The target was a GIY-YIG domain-containing protein: MHLMGGVMNLTWNKCEGDKWCPFLTVNLDHPHFHLLEGVYIIWHGGQTPRTVYVGQGTIAERLRAHRLEQEILQYSPMGLFVTWAQVDRASRDGVERFLAESLRPMVGTRSPLAGPIQVNLPW

The starting binder was a nanobody, numbered sequentially along its chain: QWQLVESGGGLVQAGGSLRLSCTASGFTSDNNYVGWYRQTAGNEREWVAFIVLPDLILYADSVKGRFTISRDNAKNTVYLQMNSLKPEDTAVYYCAAYNLDEVRMSWGQGTPVTVSS

Backbone model:
């Protein structure tokens, strides 16, 4: 038995042409998002790319809300991108915790007290 | 490939106005963000105003209410109308565009603005 069995393998989504999705324009009305729950990462593509926000929930609803948040929008001039992955409700707190600790987002993260669940990163 | 050419900078008295222009070539408007940065001596460039979407325009707190960015797509030109200028607005102003496909920023050469007290 090896510790590698503690890594959950997520399918991180991209846009057409195997490209990262622009956060502000990805089509959140697309049927793909219907009732889709999981985790997501927003980052900027500036000279030194950084994670801006990590979160969880109903993906389309959460991303729509973040499109109205000035603390995130201030990074738009540097290019905002997003990826997301489906994660069962029982694991979402732990996965979010792991992502926040690993990526150290620039905009505040709040998660329940849960043990982190290690996942593959999208890159 | 994108080329950005700024114009309209110069010397102006405090309280006055200037209008900067940025003409872009090689540029498609559907997959890029465009706007203005400025740089004062000894500091990093800071963004000032950006058009991200037709209905989403961002201003830095320091210029909000005094500066207005606008775009003329037919001319591939972006404007920065700067009103109620203060000496603190003195900087080199750069037109900038973020290419979402190539994940990089393109810059103009800059146009100096000096606001005298």

Every structure and binding effect described here was computed rather than measured.

The first variant, M105Q, was a far poorer predicted binder than the starting nanobody, which remained the working design. Binder M105, in CDR3, had only grazed P77 and M78 on a target helix, yet with glutamine there the complex could not be modelled reliably. A polar amide may have suited these nonpolar neighbours less well, although such light contact hardly explained so large a loss.

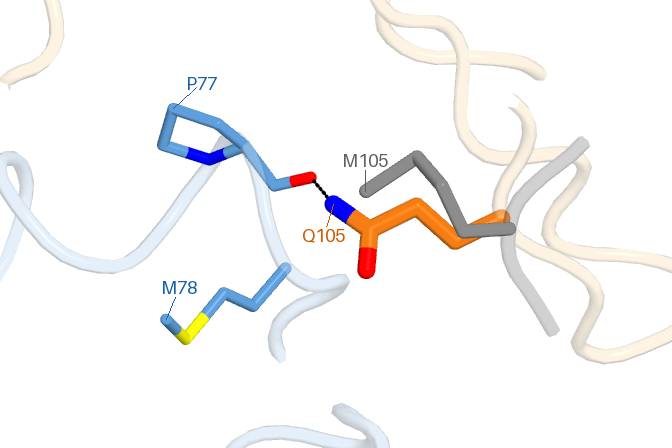
M105Q beside target P77 and M78, with the old side chain in gray, the new one in orange and target residues in blue. Only one of the repeated predictions is pictured each time, with dashes for its possible hydrogen bonds; some don't hold up in repeat predictions, and the text doesn't count them.

With N31D+V52I+V103M, predicted binding was much weaker. In the working design, N31 of CDR1 had no lasting contact, V52 of CDR2 rested on target S76, and V103 of CDR3 lay against target F81. The variant had no dependable placement on the target, and the loss could not be assigned to any one change from this result.

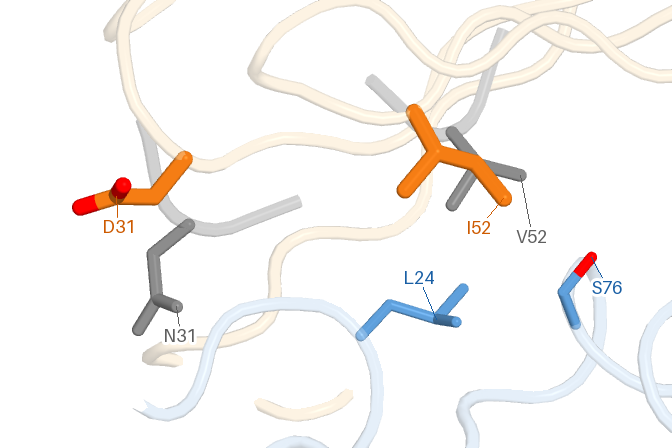
V52I and N31D, shown with target L24 and S76.

The Y33R variant was predicted to bind far worse. The binder's CDR1 tyrosine had covered target S76 and G79, small residues that allow a flat ring to come close to the backbone. Arginine gave no credible complex, perhaps because a flexible, charged side chain was a poor substitute on this uncharged patch.

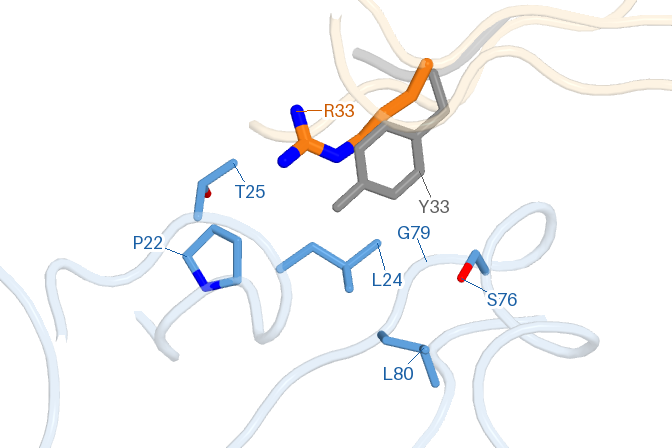
Y33R overlaid on the working design's pose, with target P22, L24, T25, S76, G79 and L80.

V52I on its own made a much poorer predicted binder. Isoleucine is only a methylene group larger than the valine that had sat against target S76, but it left the binding orientation uncertain, suggesting little spare room there. This change was enough to account for the result of N31D+V52I+V103M, though it said nothing about the other two.

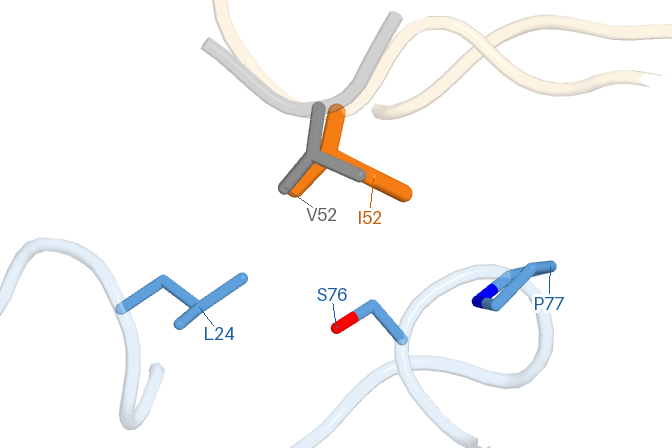
V52I near target L24, S76 and P77.

For P54G+V103M+M105T, predicted binding was far weaker, with no trustworthy model of the complex. Binder P54 had made no steady contact, whereas V103 had touched target F81 and M105 had brushed target P77 and M78. Glycine could have loosened CDR2, and threonine could have withdrawn nonpolar surface from CDR3, but the effects were not separable.

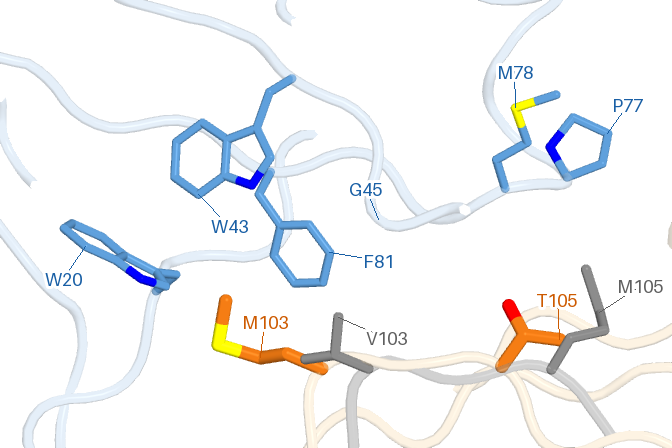
V103M and M105T among target W20, W43, G45, P77, M78 and F81.

L58H, in CDR2, was predicted to bind much worse. The binder's leucine had lightly skirted target Q70, L73, S76 and P77, and no reliable contacts could be assigned to the histidine. The old contacts were too slight to explain the result, but leucine may have helped shield the neighbouring interface from water.

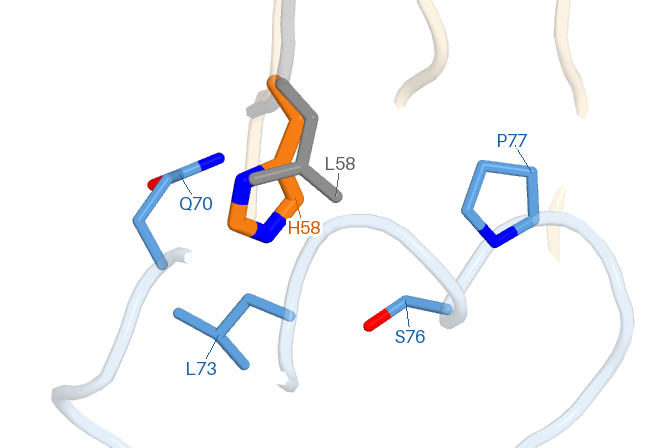
L58H superimposed on the working design's pose, with target Q70, L73, S76 and P77.

The combination V52F+L56V+Y98V was a far poorer predicted binder, with no well-defined binding mode. Binder Y98, in CDR3, had hydrogen-bonded to the backbone of target G45 and M78 while nestling against those residues, G79 and F81. Valine had neither the reach nor the hydroxyl for that role. The variant also added bulk beside target S76 and shortened a CDR2 leucine near target L24, so there were several plausible causes.

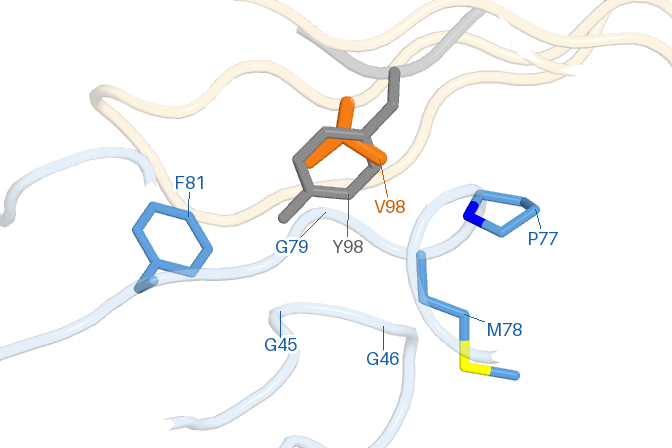
Y98V with target G45, G46, P77, M78, G79 and F81.

For V52D+L56S+M105Q, predicted binding was much weaker. Nonpolar binder side chains facing target S76, L24 and the P77–M78 pair all became polar or charged, and the nanobody could no longer be positioned with confidence. Burying such groups without partners is costly, but M105Q had already caused a large loss alone, so the share of the other changes was unknown.

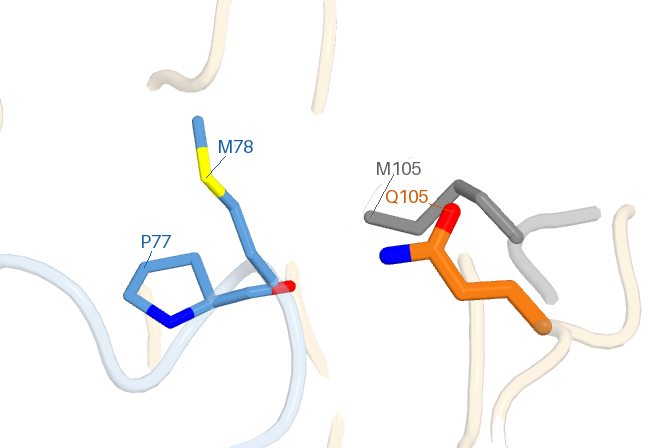
M105Q, one change in this variant, next to target P77 and M78.

F50H was predicted to bind far worse. Binder F50, in CDR2, had pressed against target P77, a familiar pairing in which proline's ring hydrogens meet an aromatic surface. Histidine is aromatic too, but smaller and more polar, which may explain why no convincing complex emerged.

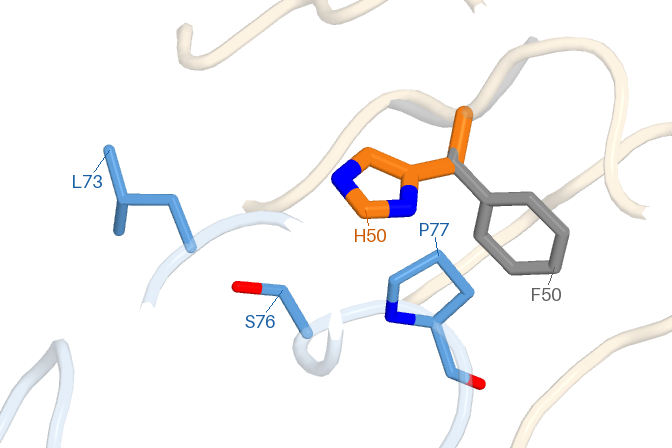
F50H laid onto the working design's pose, with target L73, S76 and P77.

Y98S+L100M+D101Y, all within CDR3, made predicted binding far weaker. Serine removed the ring that had spanned target G45, M78, G79 and F81, and methionine replaced a leucine resting on that same phenylalanine. Tyrosine took away the charge with which binder D101 had formed a salt bridge to target K19. The new contacts could not be established, and any of these losses might have mattered.

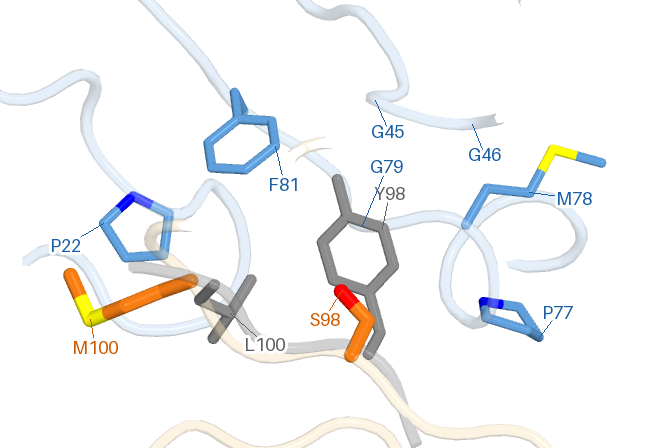
Y98S and L100M with target P22, G45, G46, P77, M78, G79 and F81.

V52Y produced a much poorer predicted binder. It put a large phenolic ring where a compact valine had met target S76, and the resulting arrangement was uncertain. Together with V52I, this pointed to a size limit at binder position 52.

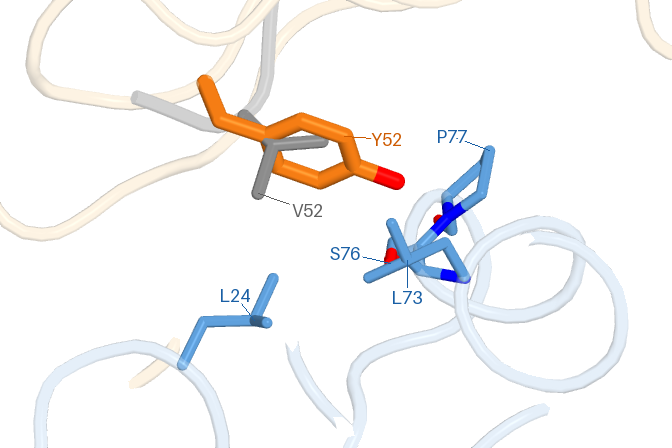
V52Y overlaid on the working design's pose, with target L24, L73, S76 and P77.

With F50L, the nanobody was predicted to bind far worse and had no reliable position on the target. Leucine kept the site hydrophobic but removed the ring that had met target P77. Since histidine had also fared badly, the proline appeared to need a partner that was both flat and nonpolar.

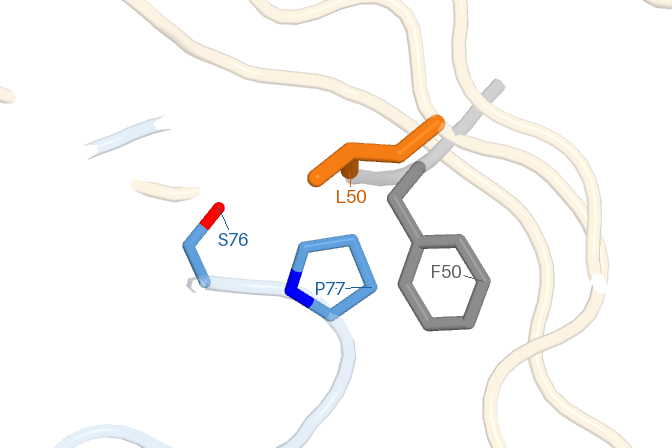
F50L beside target S76 and P77.

F50Y+L53N+L100I gave much weaker predicted binding. It added a hydroxyl to the ring facing target P77, placed an amide where a CDR2 leucine had grazed target L24 and T25, and shifted the branching of a CDR3 side chain on target F81. With no dependable model of the new contacts, any of these could have been responsible.

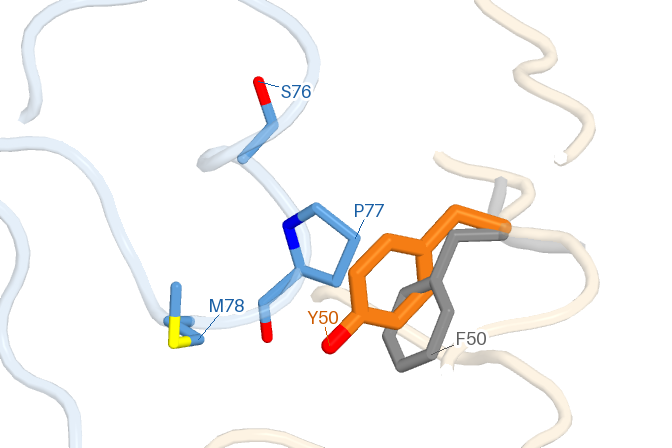
F50Y superimposed on the working design's pose, with target S76, P77 and M78.

Y33Q+Y98N+L100I was a far poorer predicted binder, and its placement was unresolved. The two binder tyrosines had together covered target G45, S76, M78, G79 and F81, with binder L100 also meeting F81. Amides can form hydrogen bonds but lack a ring's broad surface, so lost packing was a likely contributor, although no change was isolated.

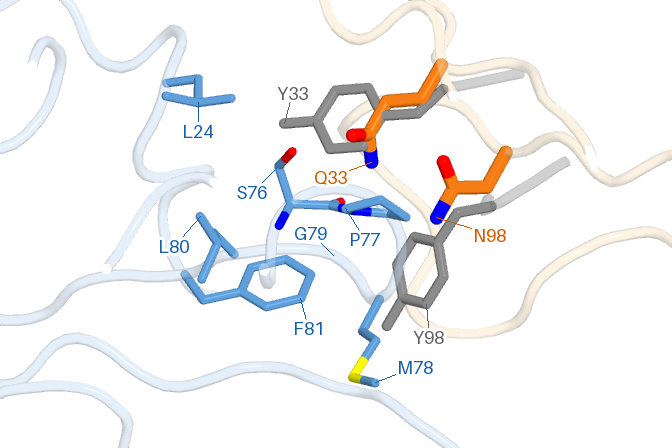
Y98N and Y33Q among target L24, S76, P77, M78, G79, L80 and F81.

N99D was predicted to bind better, and it replaced the starting nanobody as the working design. Neither asparagine nor aspartate at this CDR3 position made steady contact with the target. Elsewhere, binder Y33 lost its contact with target G79, and binder Y98 lost its hydrogen bond to the backbone of target M78. The contacts therefore did not explain the gain, which may have come indirectly through loop shape or charge.

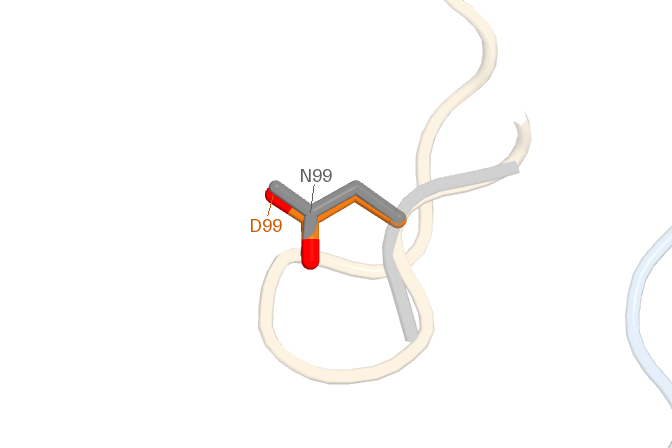
N99D, with no target residue near enough to be drawn.

Adding D30S+N32Y+V103M gave a better predicted binder, and all three changes joined N99D in the working design. The two CDR1 positions had no lasting contact with the target before or after. In CDR3, valine had met only target F81, whereas the longer methionine kept that contact and also reached target W20. Its flexible, sulfur-containing side chain suits aromatic surfaces, making it a plausible source of the gain, but indirect help from the CDR1 changes could not be excluded.

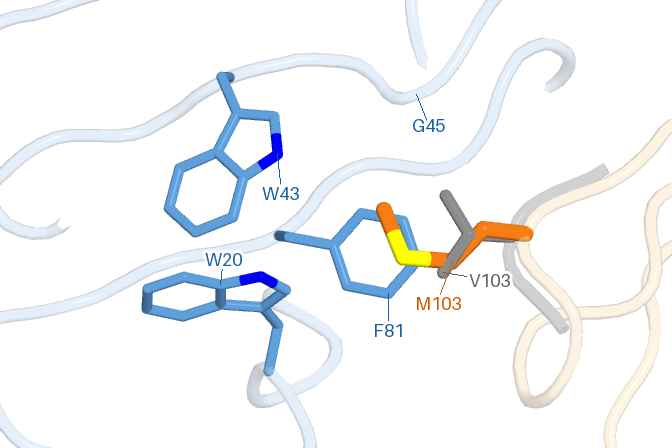
V103M with target W20, W43, G45 and F81.

With Y98D, predicted binding was far weaker than that of the new working design. The binder's tyrosine had still hydrogen-bonded to the backbone of target G45 and lain against G45, M78, G79 and F81, whereas aspartate yielded no convincing complex. A short, charged side chain probably left this largely nonpolar site unfilled and was costly to bury. This single change supported the importance of Y98, previously replaced only in combinations.

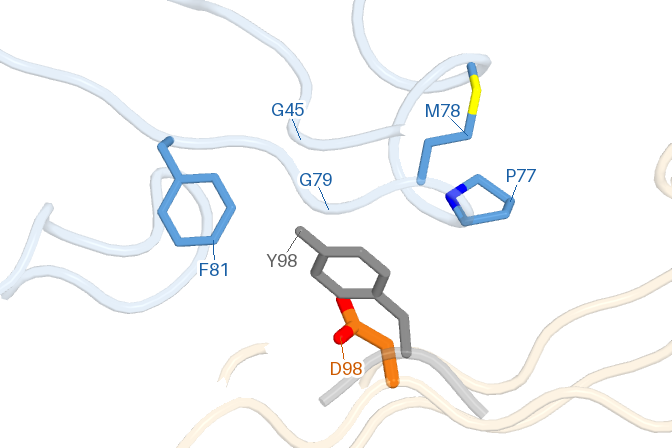
Y98D overlaid on the working design's pose, with target G45, P77, M78, G79 and F81.

L56F was predicted to bind much worse. The CDR2 leucine had only brushed target L24, while phenylalanine settled against both L24 and L73. However, W47 in the binder's framework lost its hydrogen bond to the backbone of target Q74. The larger ring may have shifted the nanobody against the helix, gaining local contact at the expense of the overall fit.

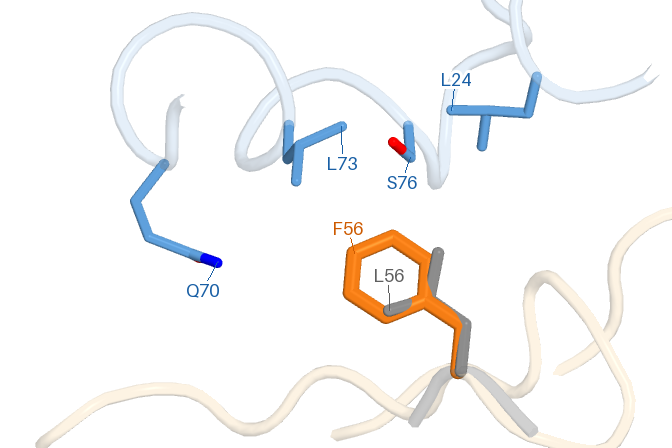
L56F beside target L24, Q70, L73 and S76.

M103I was a far poorer predicted binder, so methionine stayed. Isoleucine kept the contact with target F81 but lost the one with target W20. Like the original valine, it branches close to the backbone and has a shorter reach than methionine. Hydrophobicity alone thus seemed insufficient at this CDR3 position, and the result strengthened the inference that spanning both aromatic residues mattered.

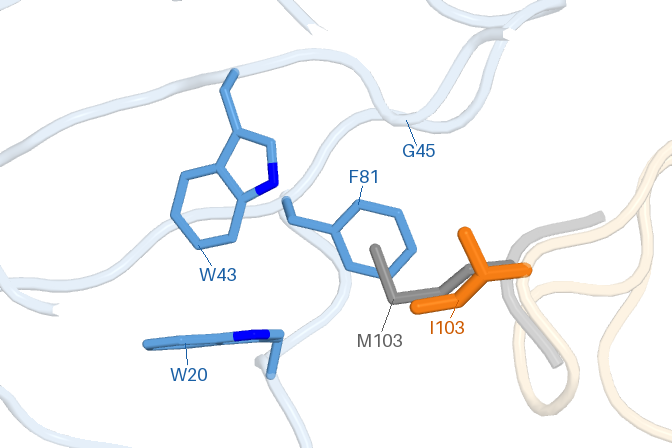
M103I among target W20, W43, G45 and F81.

The best design overall carried D30S+N32Y+N99D+V103M: QWQLVESGGGLVQAGGSLRLSCTASGFTSSNYYVGWYRQTAGNEREWVAFIVLPDLILYADSVKGRFTISRDNAKNTVYLQMNSLKPEDTAVYYCAAYDLDEMRMSWGQGTPVTVSS

It was predicted to bind far better than the starting nanobody, although confidence in its modelled interface was only moderate.

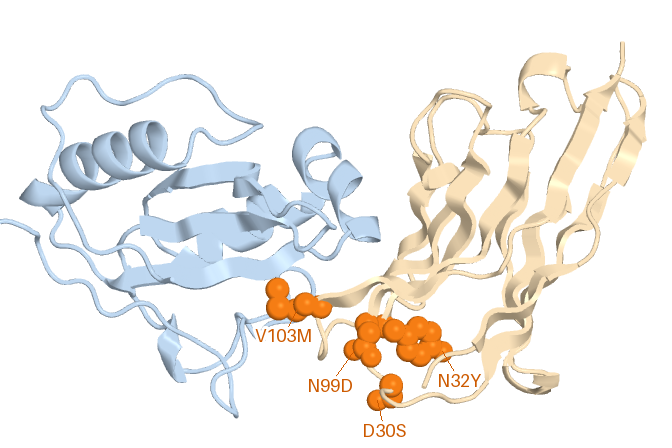
The whole final complex, with the target in pale blue, the binder in pale orange and the side chains changed from the start as orange spheres.

For this target, the predictions favored a binder that covered both the helical stretch from Q74 to M78 and the aromatic pair W20 and F81. Along the helix, binder W47 supplied packing and a hydrogen bond to the backbone of target Q74. Target P77 was best served by a nonpolar aromatic ring at binder position 50, with L58 also resting on it in the final design. Target S76 was best met by a tyrosine at binder position 33 and a compact valine at 52.

In CDR3, the predictions favored tyrosine at 98 for broad packing and a hydrogen bond to the backbone of target G45, and a long, flexible methionine at 103 to span target W20 and F81. Binder L100 on target F81 and the salt bridge from binder D101 to target K19 were retained, though neither was tested alone. Binder D99 and M105 were preferred despite little or no direct contact. The changes to avoid were polar or charged replacements at the packing positions, loss of the rings at 33, 50 or 98, extra bulk at 52 or 56, and a shorter, branched side chain at 103.